Client: The target is a nucleotidyltransferase family protein from Tepidiforma: MDPRTRAIADWVVARLGGDPRIRRIILFGSRARGDARERSDVDLAIEAPGADPVAWDDILAALDEAPTLLQLDVVRLEDAPEALRAAIEREGIELHHAVAA

The starting minibinder is: PSEEERKEAKKEELRAYFEERREELKAKAKEGDPEGEAALEKFRRLKENLLEEFSDLSEDPKEIERAMERAYKLADRFVEKFLQ

Predicted structure:
């Protein structure tokens, strides 16, 4: 993982890692595969099984504060098409996983 | 001016804006206050990161405009959160 992607990932985990509605945060796409370009988007999948629409909007608003000029492309894992979900599970880098009760 | 010269001028404009906002943070921070010193250092790191990312952008005017707007928003949010 290149330094810029790592810095963004660390920020995301610091910002969202304390949110009890979030189960997992996963980096996927070109930056997870290691073939990203300098200007590539940052693809994030978020698993938030209990988040209602307001909670989801709050999560997106928080991510809009990320200290980067790069675009964060966020997918809610629960809403992802099956093919995309399978690719995320297979190729993604897990940035955060909530501790089970 | 060339696309490269225009991009460099915008980068310098952004640098100047961050310096202006840094002075505002410094004026509100008390001397020796750990919270103020931490905020100034975090703001400096934000500036350095965004200027580096800006340098990596293409010279496309639309990309530059979006980046400028984003950078201003990030600087303003940082300052506003510190000042409440």
């Amino acid at each position: 993982m290149d330094p810029r992607t790592r810095a963004i990932a660390d920020w995301v985990v610091a910002r969202l890692g304390g949110d009890p509605r979030i189960r997992r945060i996963i980096l996927f796409g070109s930056r997870a595969r290691g073939d990203a370009r300098e200007r590539s988007d940052v693809d994030l999948a978020i698993e938030a099984p209990g988040a209602d629409p307001v909670a989801w909007d709050d999560i997106l608003a928080a991510l809009d504060e990320a200290p980067t000029l790069l675009q964060l492309d966020v997918v809610r894992l629960e809403d992802a098409p099956e093919a995309l979900r399978a690719a995320i599970e297979r190729e993604g880098i897990e940035l955060h996983h909530a501790v089970a009760a | 001016p060339s696309e490269e010269e225009r991009k460099e001028a915008k980068k310098e404009e952004l640098r100047a804006y961050f310096e202006e906002r840094r002075e505002e943070l410094k004026a509100k921070a008390k001397e020796g206050d750990p919270e103020g010193e931490a905020a100034l250092e975090k703001f400096r790191r934000l500036k350095e990161n965004l200027l580096e990312e800006f340098s990596d952008l293409s010279e496309d005017p639309k990309e530059i405009e979006r980046a400028m707007e984003r950078a201003y928003k990030l600087a303003d949010r940082f300052v506003e959160k510190f000042l409440q």

Consultant: Every structure and binding effect discussed here is a computational prediction, not a measurement.

Client: Is D56Q+R70K predicted to improve binding?

Consultant: No, it is neither better nor worse. Binder Gln56 still rests against target Glu38, without the charge repulsion, but gives up the salt bridge to target Arg4. Binder Lys70 keeps hydrogen bonds to the target backbone at Ala66 and Thr68, while the links from binder positions 70 and 73 to target Asp64 disappear. Relief and loss may cancel. The starting design remains the template.

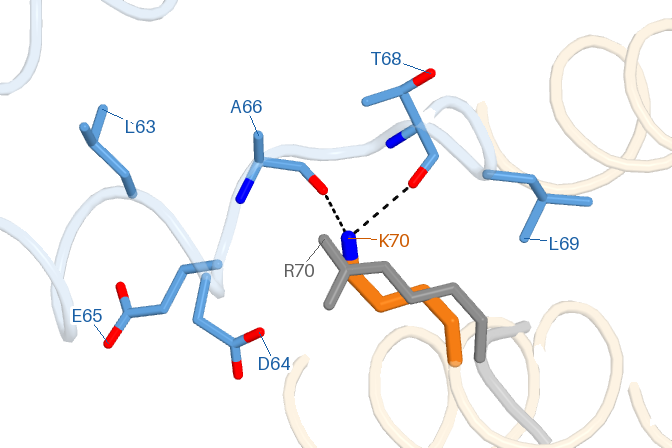
R70K near target Asp64, Ala66 and Thr68, with the old side chain gray, the new one orange and target residues blue. Dashes in these pictures mark polar contacts in a single prediction; the text goes by what most predictions agree on, which may be fewer bonds.

Client: Should A67S+R70K make the binder stickier?

Consultant: No, it is predicted to be about equally sticky. Ser67, in the binder's third helix, packs against target Leu69, which alanine only grazes, and binder Asn49 gains a hydrogen bond to target Arg4. However, the same Asp64 links go, as does binder Asp56's bridge to Arg4. The template stays.

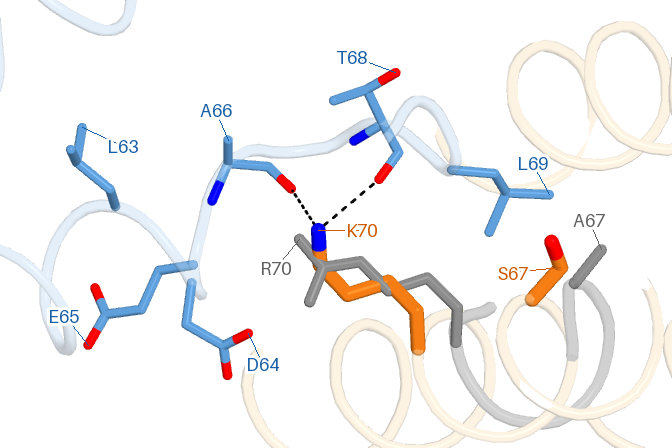
A67S+R70K beside target Asp64, Ala66, Thr68 and Leu69.

Client: What's the verdict on R44E+D56I?

Consultant: Favorable, with stronger predicted binding, so this becomes the template. Ile56, in the binder's second helix, trades the Arg4 salt bridge for packing against target Glu38 and Arg39, and binder Asn49 picks up a hydrogen bond to Arg4. An uncharged, greasy side chain plausibly suits their carbon stems better than an acid does. Binder position 44 has no lasting target contact either way, but its share cannot be separated.

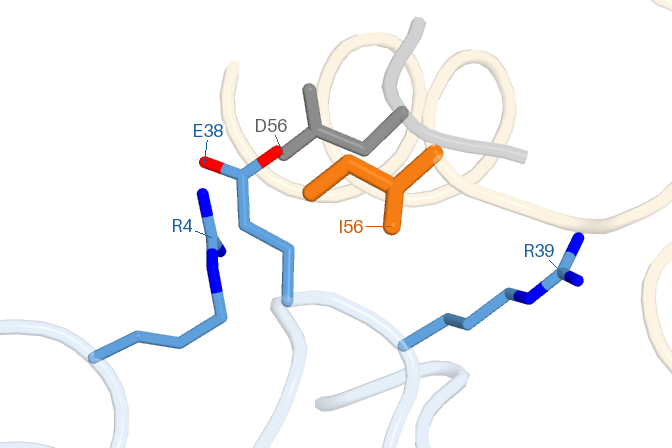
D56I with target Arg4, Glu38 and Arg39.

Client: Is E53L+L74T expected to bind less well than the template?

Consultant: Yes, much weaker binding is predicted. Binder Glu53 forms a salt bridge with target Arg4 and hydrogen bonds to target Thr68 and the Leu69 backbone. Leucine packs there but can make none of these bonds, a likely cause. Binder Thr74 still touches target Pro67, though its smaller size may also cost something.

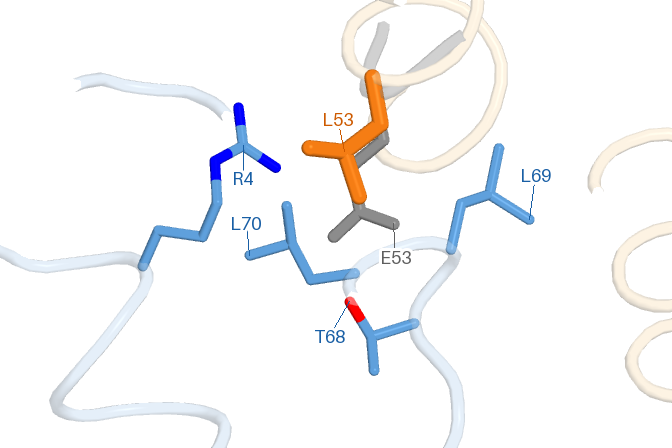
E53L among target Arg4, Thr68, Leu69 and Leu70.

Client: I'm deciding whether to order E12A+R77L. Is it expected to bind better or worse?

Consultant: Better, and both mutations join the template. Binder position 77 exchanges a salt bridge with target Asp64 for packing against target Glu65. Binder Arg70 and Lys73 already pair with Asp64, so another positive charge may be dispensable. Binder position 12 makes no steady contact, though an indirect contribution is possible.

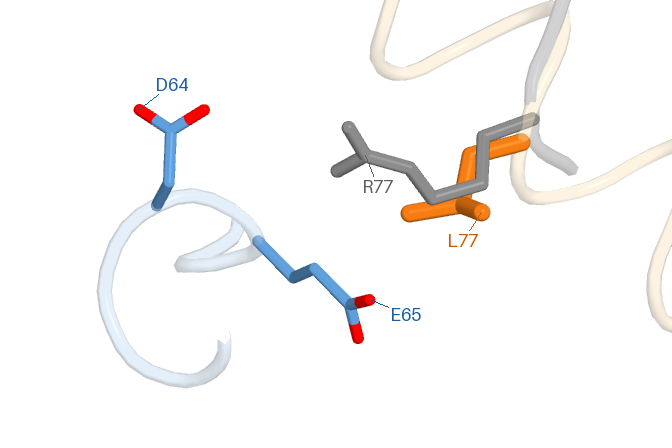
R77L beside target Asp64 and Glu65.

Client: Where does N49D+L77Y land relative to the template?

Consultant: Below it in predicted binding. Binder Asp49 gains a salt bridge to target Arg4, but asparagine's hydrogen bond to the target Pro67 backbone goes, since aspartate cannot donate one. Binder Glu52 also loses its bridge to Arg4, so the new pairing may merely replace another. Binder Tyr77 adds a hydrogen bond to target Glu65, yet the pair still falls short.

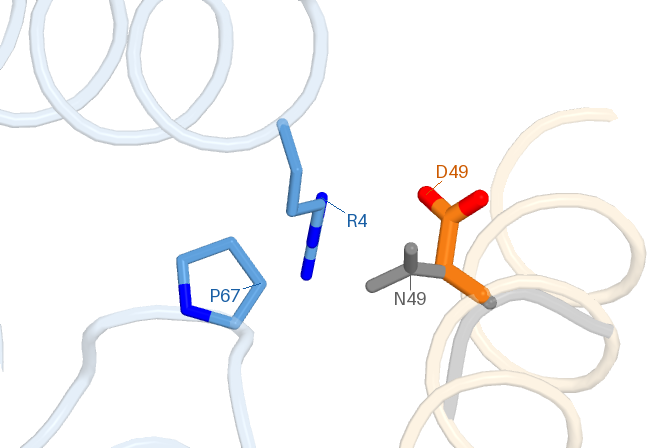
N49D with target Arg4 and Pro67.

Client: Does E19D+E65L represent an improvement?

Consultant: No, predicted binding is about the same. These binder positions, in the first and third helices, make no sustained target contact before or after, which fits the result. Neither mutation is kept.

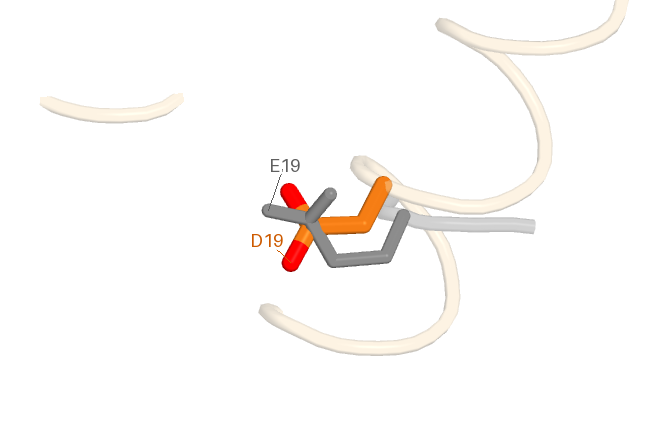
E19D, with no target residue close enough to draw.

Client: Does A67F+L77V make it stickier?

Consultant: No, it is predicted to be far less sticky, and no reliable bound arrangement emerges. In the template, binder Ala67 sits just by target Leu69, where a phenyl ring might not fit, and valine might not reach target Glu65 as Leu77 does. Without new contacts to inspect, both explanations are guesses.

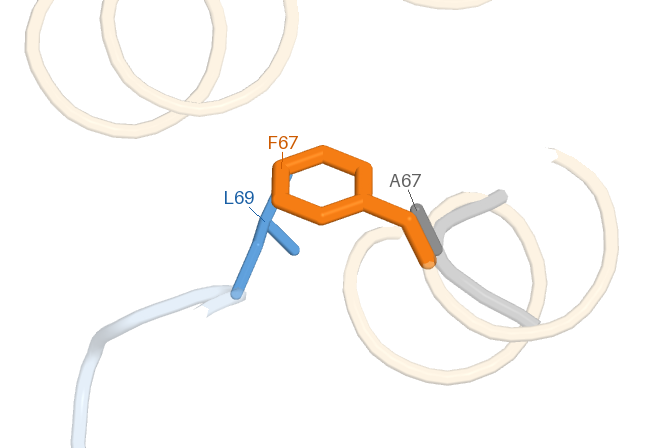
A67F near target Leu69, with the variant overlaid on the template's pose.

Client: And the binding verdict on E53Q+K73Q?

Consultant: Strongly unfavorable in the prediction. Binder Gln53 still hydrogen bonds to target Thr68 and the neighboring backbone, but loses the salt bridge to target Arg4. Binder Gln73 lets go of target Asp64, and binder Asn49 loses both hydrogen bonds. As with Leu53, the missing charge looks important, although both variants also lose the bridge from position 73.

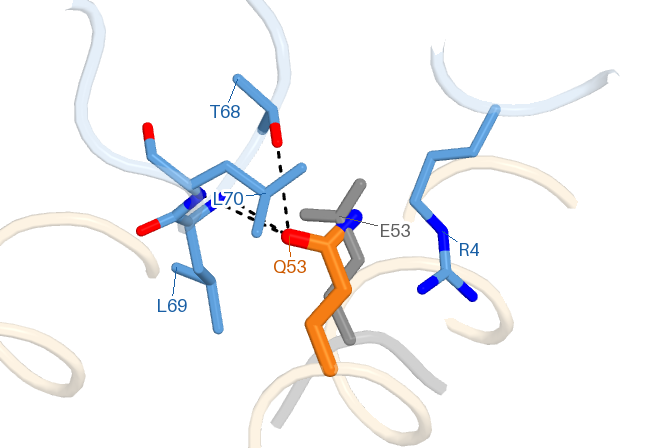
E53Q among target Arg4, Thr68, Leu69 and Leu70.

Client: Is N49Y+S58Y predicted to bind less well than the template?

Consultant: Yes, weaker binding is predicted. Binder Tyr49 only brushes target Arg4 and Pro67, where asparagine bonds to both. Tyr58, in a binder loop, packs against target Arg39, but binder Ile56 loses that contact. Binder Leu46 also leaves Pro67, and Glu52 leaves Arg4. The rings may unsettle more than they add.

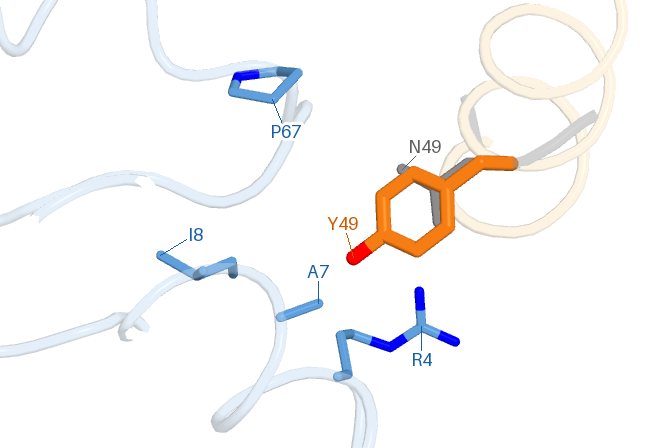
N49Y near target Arg4, Ala7, Ile8 and Pro67.

Client: Before I order N49Y+R70Y, is it predicted to bind better or worse?

Consultant: Far worse. Binder Tyr49 again makes only glancing contacts. Binder Tyr70 keeps hydrogen bonds to the target backbone at Asp64 and Ala66, but loses the one at Thr68 and the Asp64 salt bridge. Lysine is tolerated without that bridge, so the Thr68 bond, the positive charge or a slender shape may matter more.

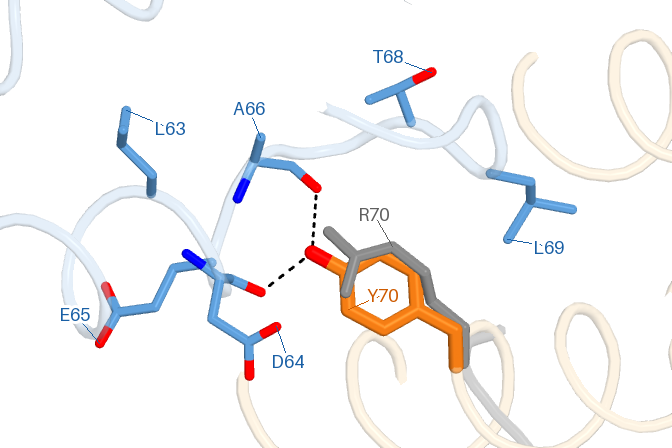
R70Y beside target Asp64, Ala66, Thr68 and Leu69.

Client: Where does I56V+L57Y land?

Consultant: Below the template, as modelled. The shorter binder Val56 holds target Glu38 but no longer packs on Arg39. Binder Tyr57 reaches target Leu69, packing against it and bonding to its backbone, while binder Asn49 loses both hydrogen bonds. That distant loss suggests the helix sits differently.

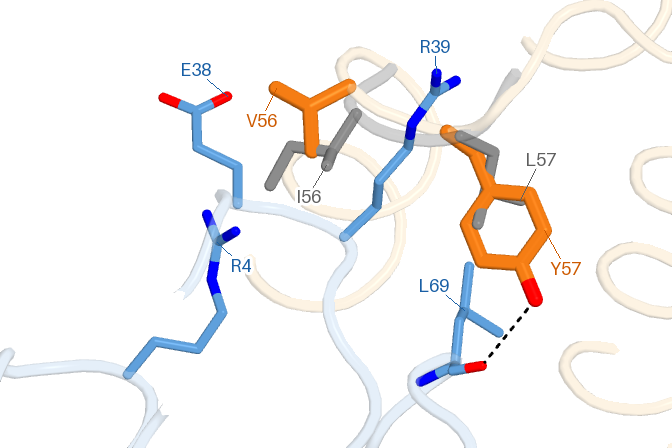
I56V+L57Y with target Arg4, Glu38, Arg39 and Leu69.

Client: Is I56A+D76S an improvement?

Consultant: No, a predicted regression. Binder Ala56 scarcely reaches target Glu38 and Arg39, and Asn49's hydrogen bonds vanish again. Binder position 76 has no steady target contact. Together with valine, this suggests position 56 needs isoleucine's bulk.

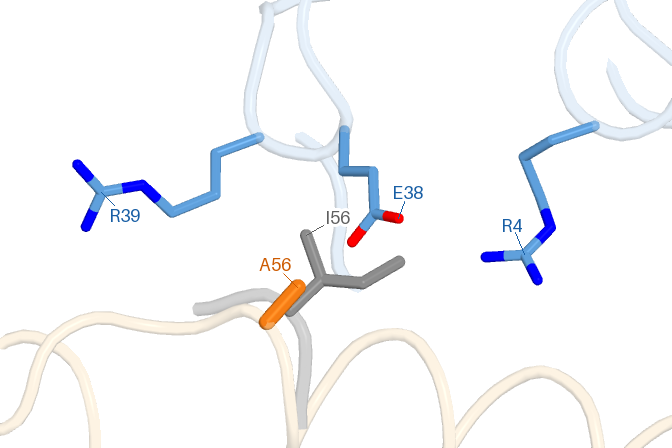
I56A near target Arg4, Glu38 and Arg39.

Client: Is R15L+K73R likely to be stickier?

Consultant: No, about equally sticky in the prediction. Binder Arg73 preserves lysine's salt bridge to target Asp64, so either positive residue seems to serve. Binder position 15 stays out of regular contact with the target. The template is unchanged.

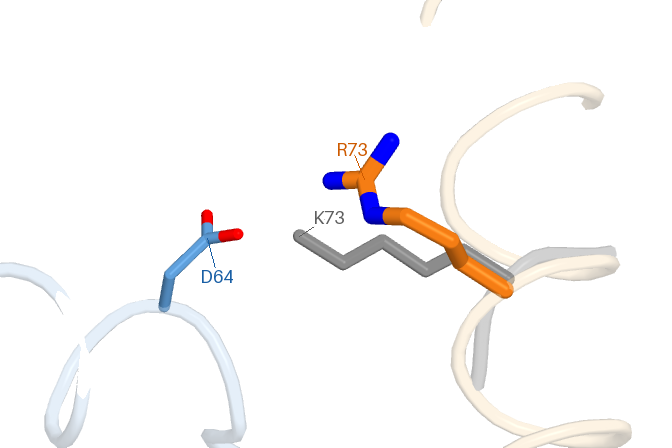
K73R beside target Asp64.

Client: What's the verdict on A67N+A71G?

Consultant: Favorable, with stronger binding predicted, making this the new template. Binder Asn67 packs against target Leu69, while Gly71, like the alanine before it, just skims that residue. Binder Leu57 now packs on target Arg39 and Leu69, and Ile56 swaps its Arg39 packing for a hydrogen bond from its own backbone. Ser67 also reaches Leu69 without a net gain, so the benefit may come from the pair letting the helices settle differently.

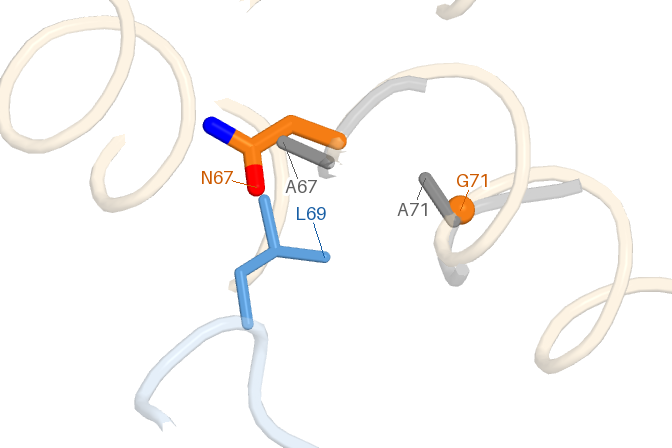
A67N+A71G around target Leu69.

Client: Is L46R+L57Y expected to bind less well?

Consultant: Yes, far weaker binding is predicted. Binder Arg46 still touches target Pro67, but puts a charge against a nonpolar ring. Binder Tyr57 gains hydrogen bonds to target Arg4 and the Glu38 backbone, yet gives up leucine's packing on target Leu69. Both Tyr57 variants fare worse despite new bonds, though neither isolates that mutation.

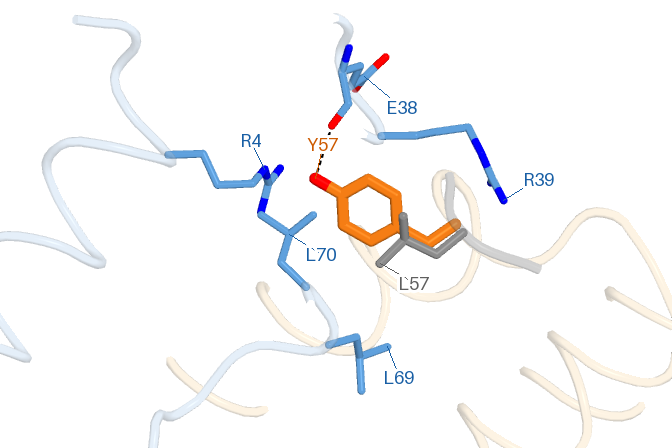
L57Y among target Arg4, Glu38, Arg39, Leu69 and Leu70.

Client: Which design is best overall?

Consultant: The one carrying E12A+R44E+D56I+A67N+A71G+R77L, predicted to bind far better than the start, with a confidently modelled interface: PSEEERKEAKKAELRAYFEERREELKAKAKEGDPEGEAALEKFERLKENLLEEFSILSEDPKEIERNMERGYKLADLFVEKFLQ

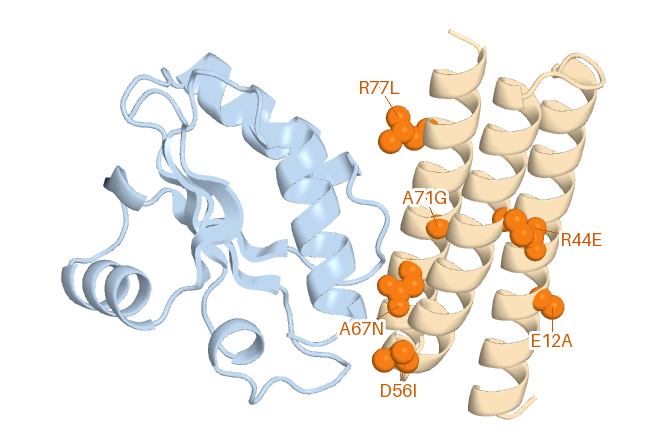
The final complex, target pale blue and binder pale orange, with side chains that differ from the start as orange spheres.

Client: What does this target want from a binder?

Consultant: The predictions favor nonpolar cover for the target loop from Pro67 to Leu70, supplied by binder Leu46, Leu50, Leu57 and Leu74, with polar groups meeting its exposed backbone. Binder Glu53 and Asn49 each tie that backbone to target Arg4, so an acid suits position 53 and an amide suits 49. Binder Glu52 adds another bridge to Arg4.

Long, positive side chains are favored at binder positions 70 and 73, near target Asp64. Around target Glu38 and Arg39, the preference is for Ile56, with binder Glu59 and Glu63 pairing with the arginine. Binder Leu77 and Lys81 meet target Glu65, and Asn67 with Gly71 fits beside Leu69.

Since the mutations come in pairs, individual preferences are inferences. The predictions argue against neutralizing binder Glu53, shrinking Ile56, charging position 46, or placing aromatic rings at 49, 57, 67, 70 or 77, even where a ring adds a hydrogen bond.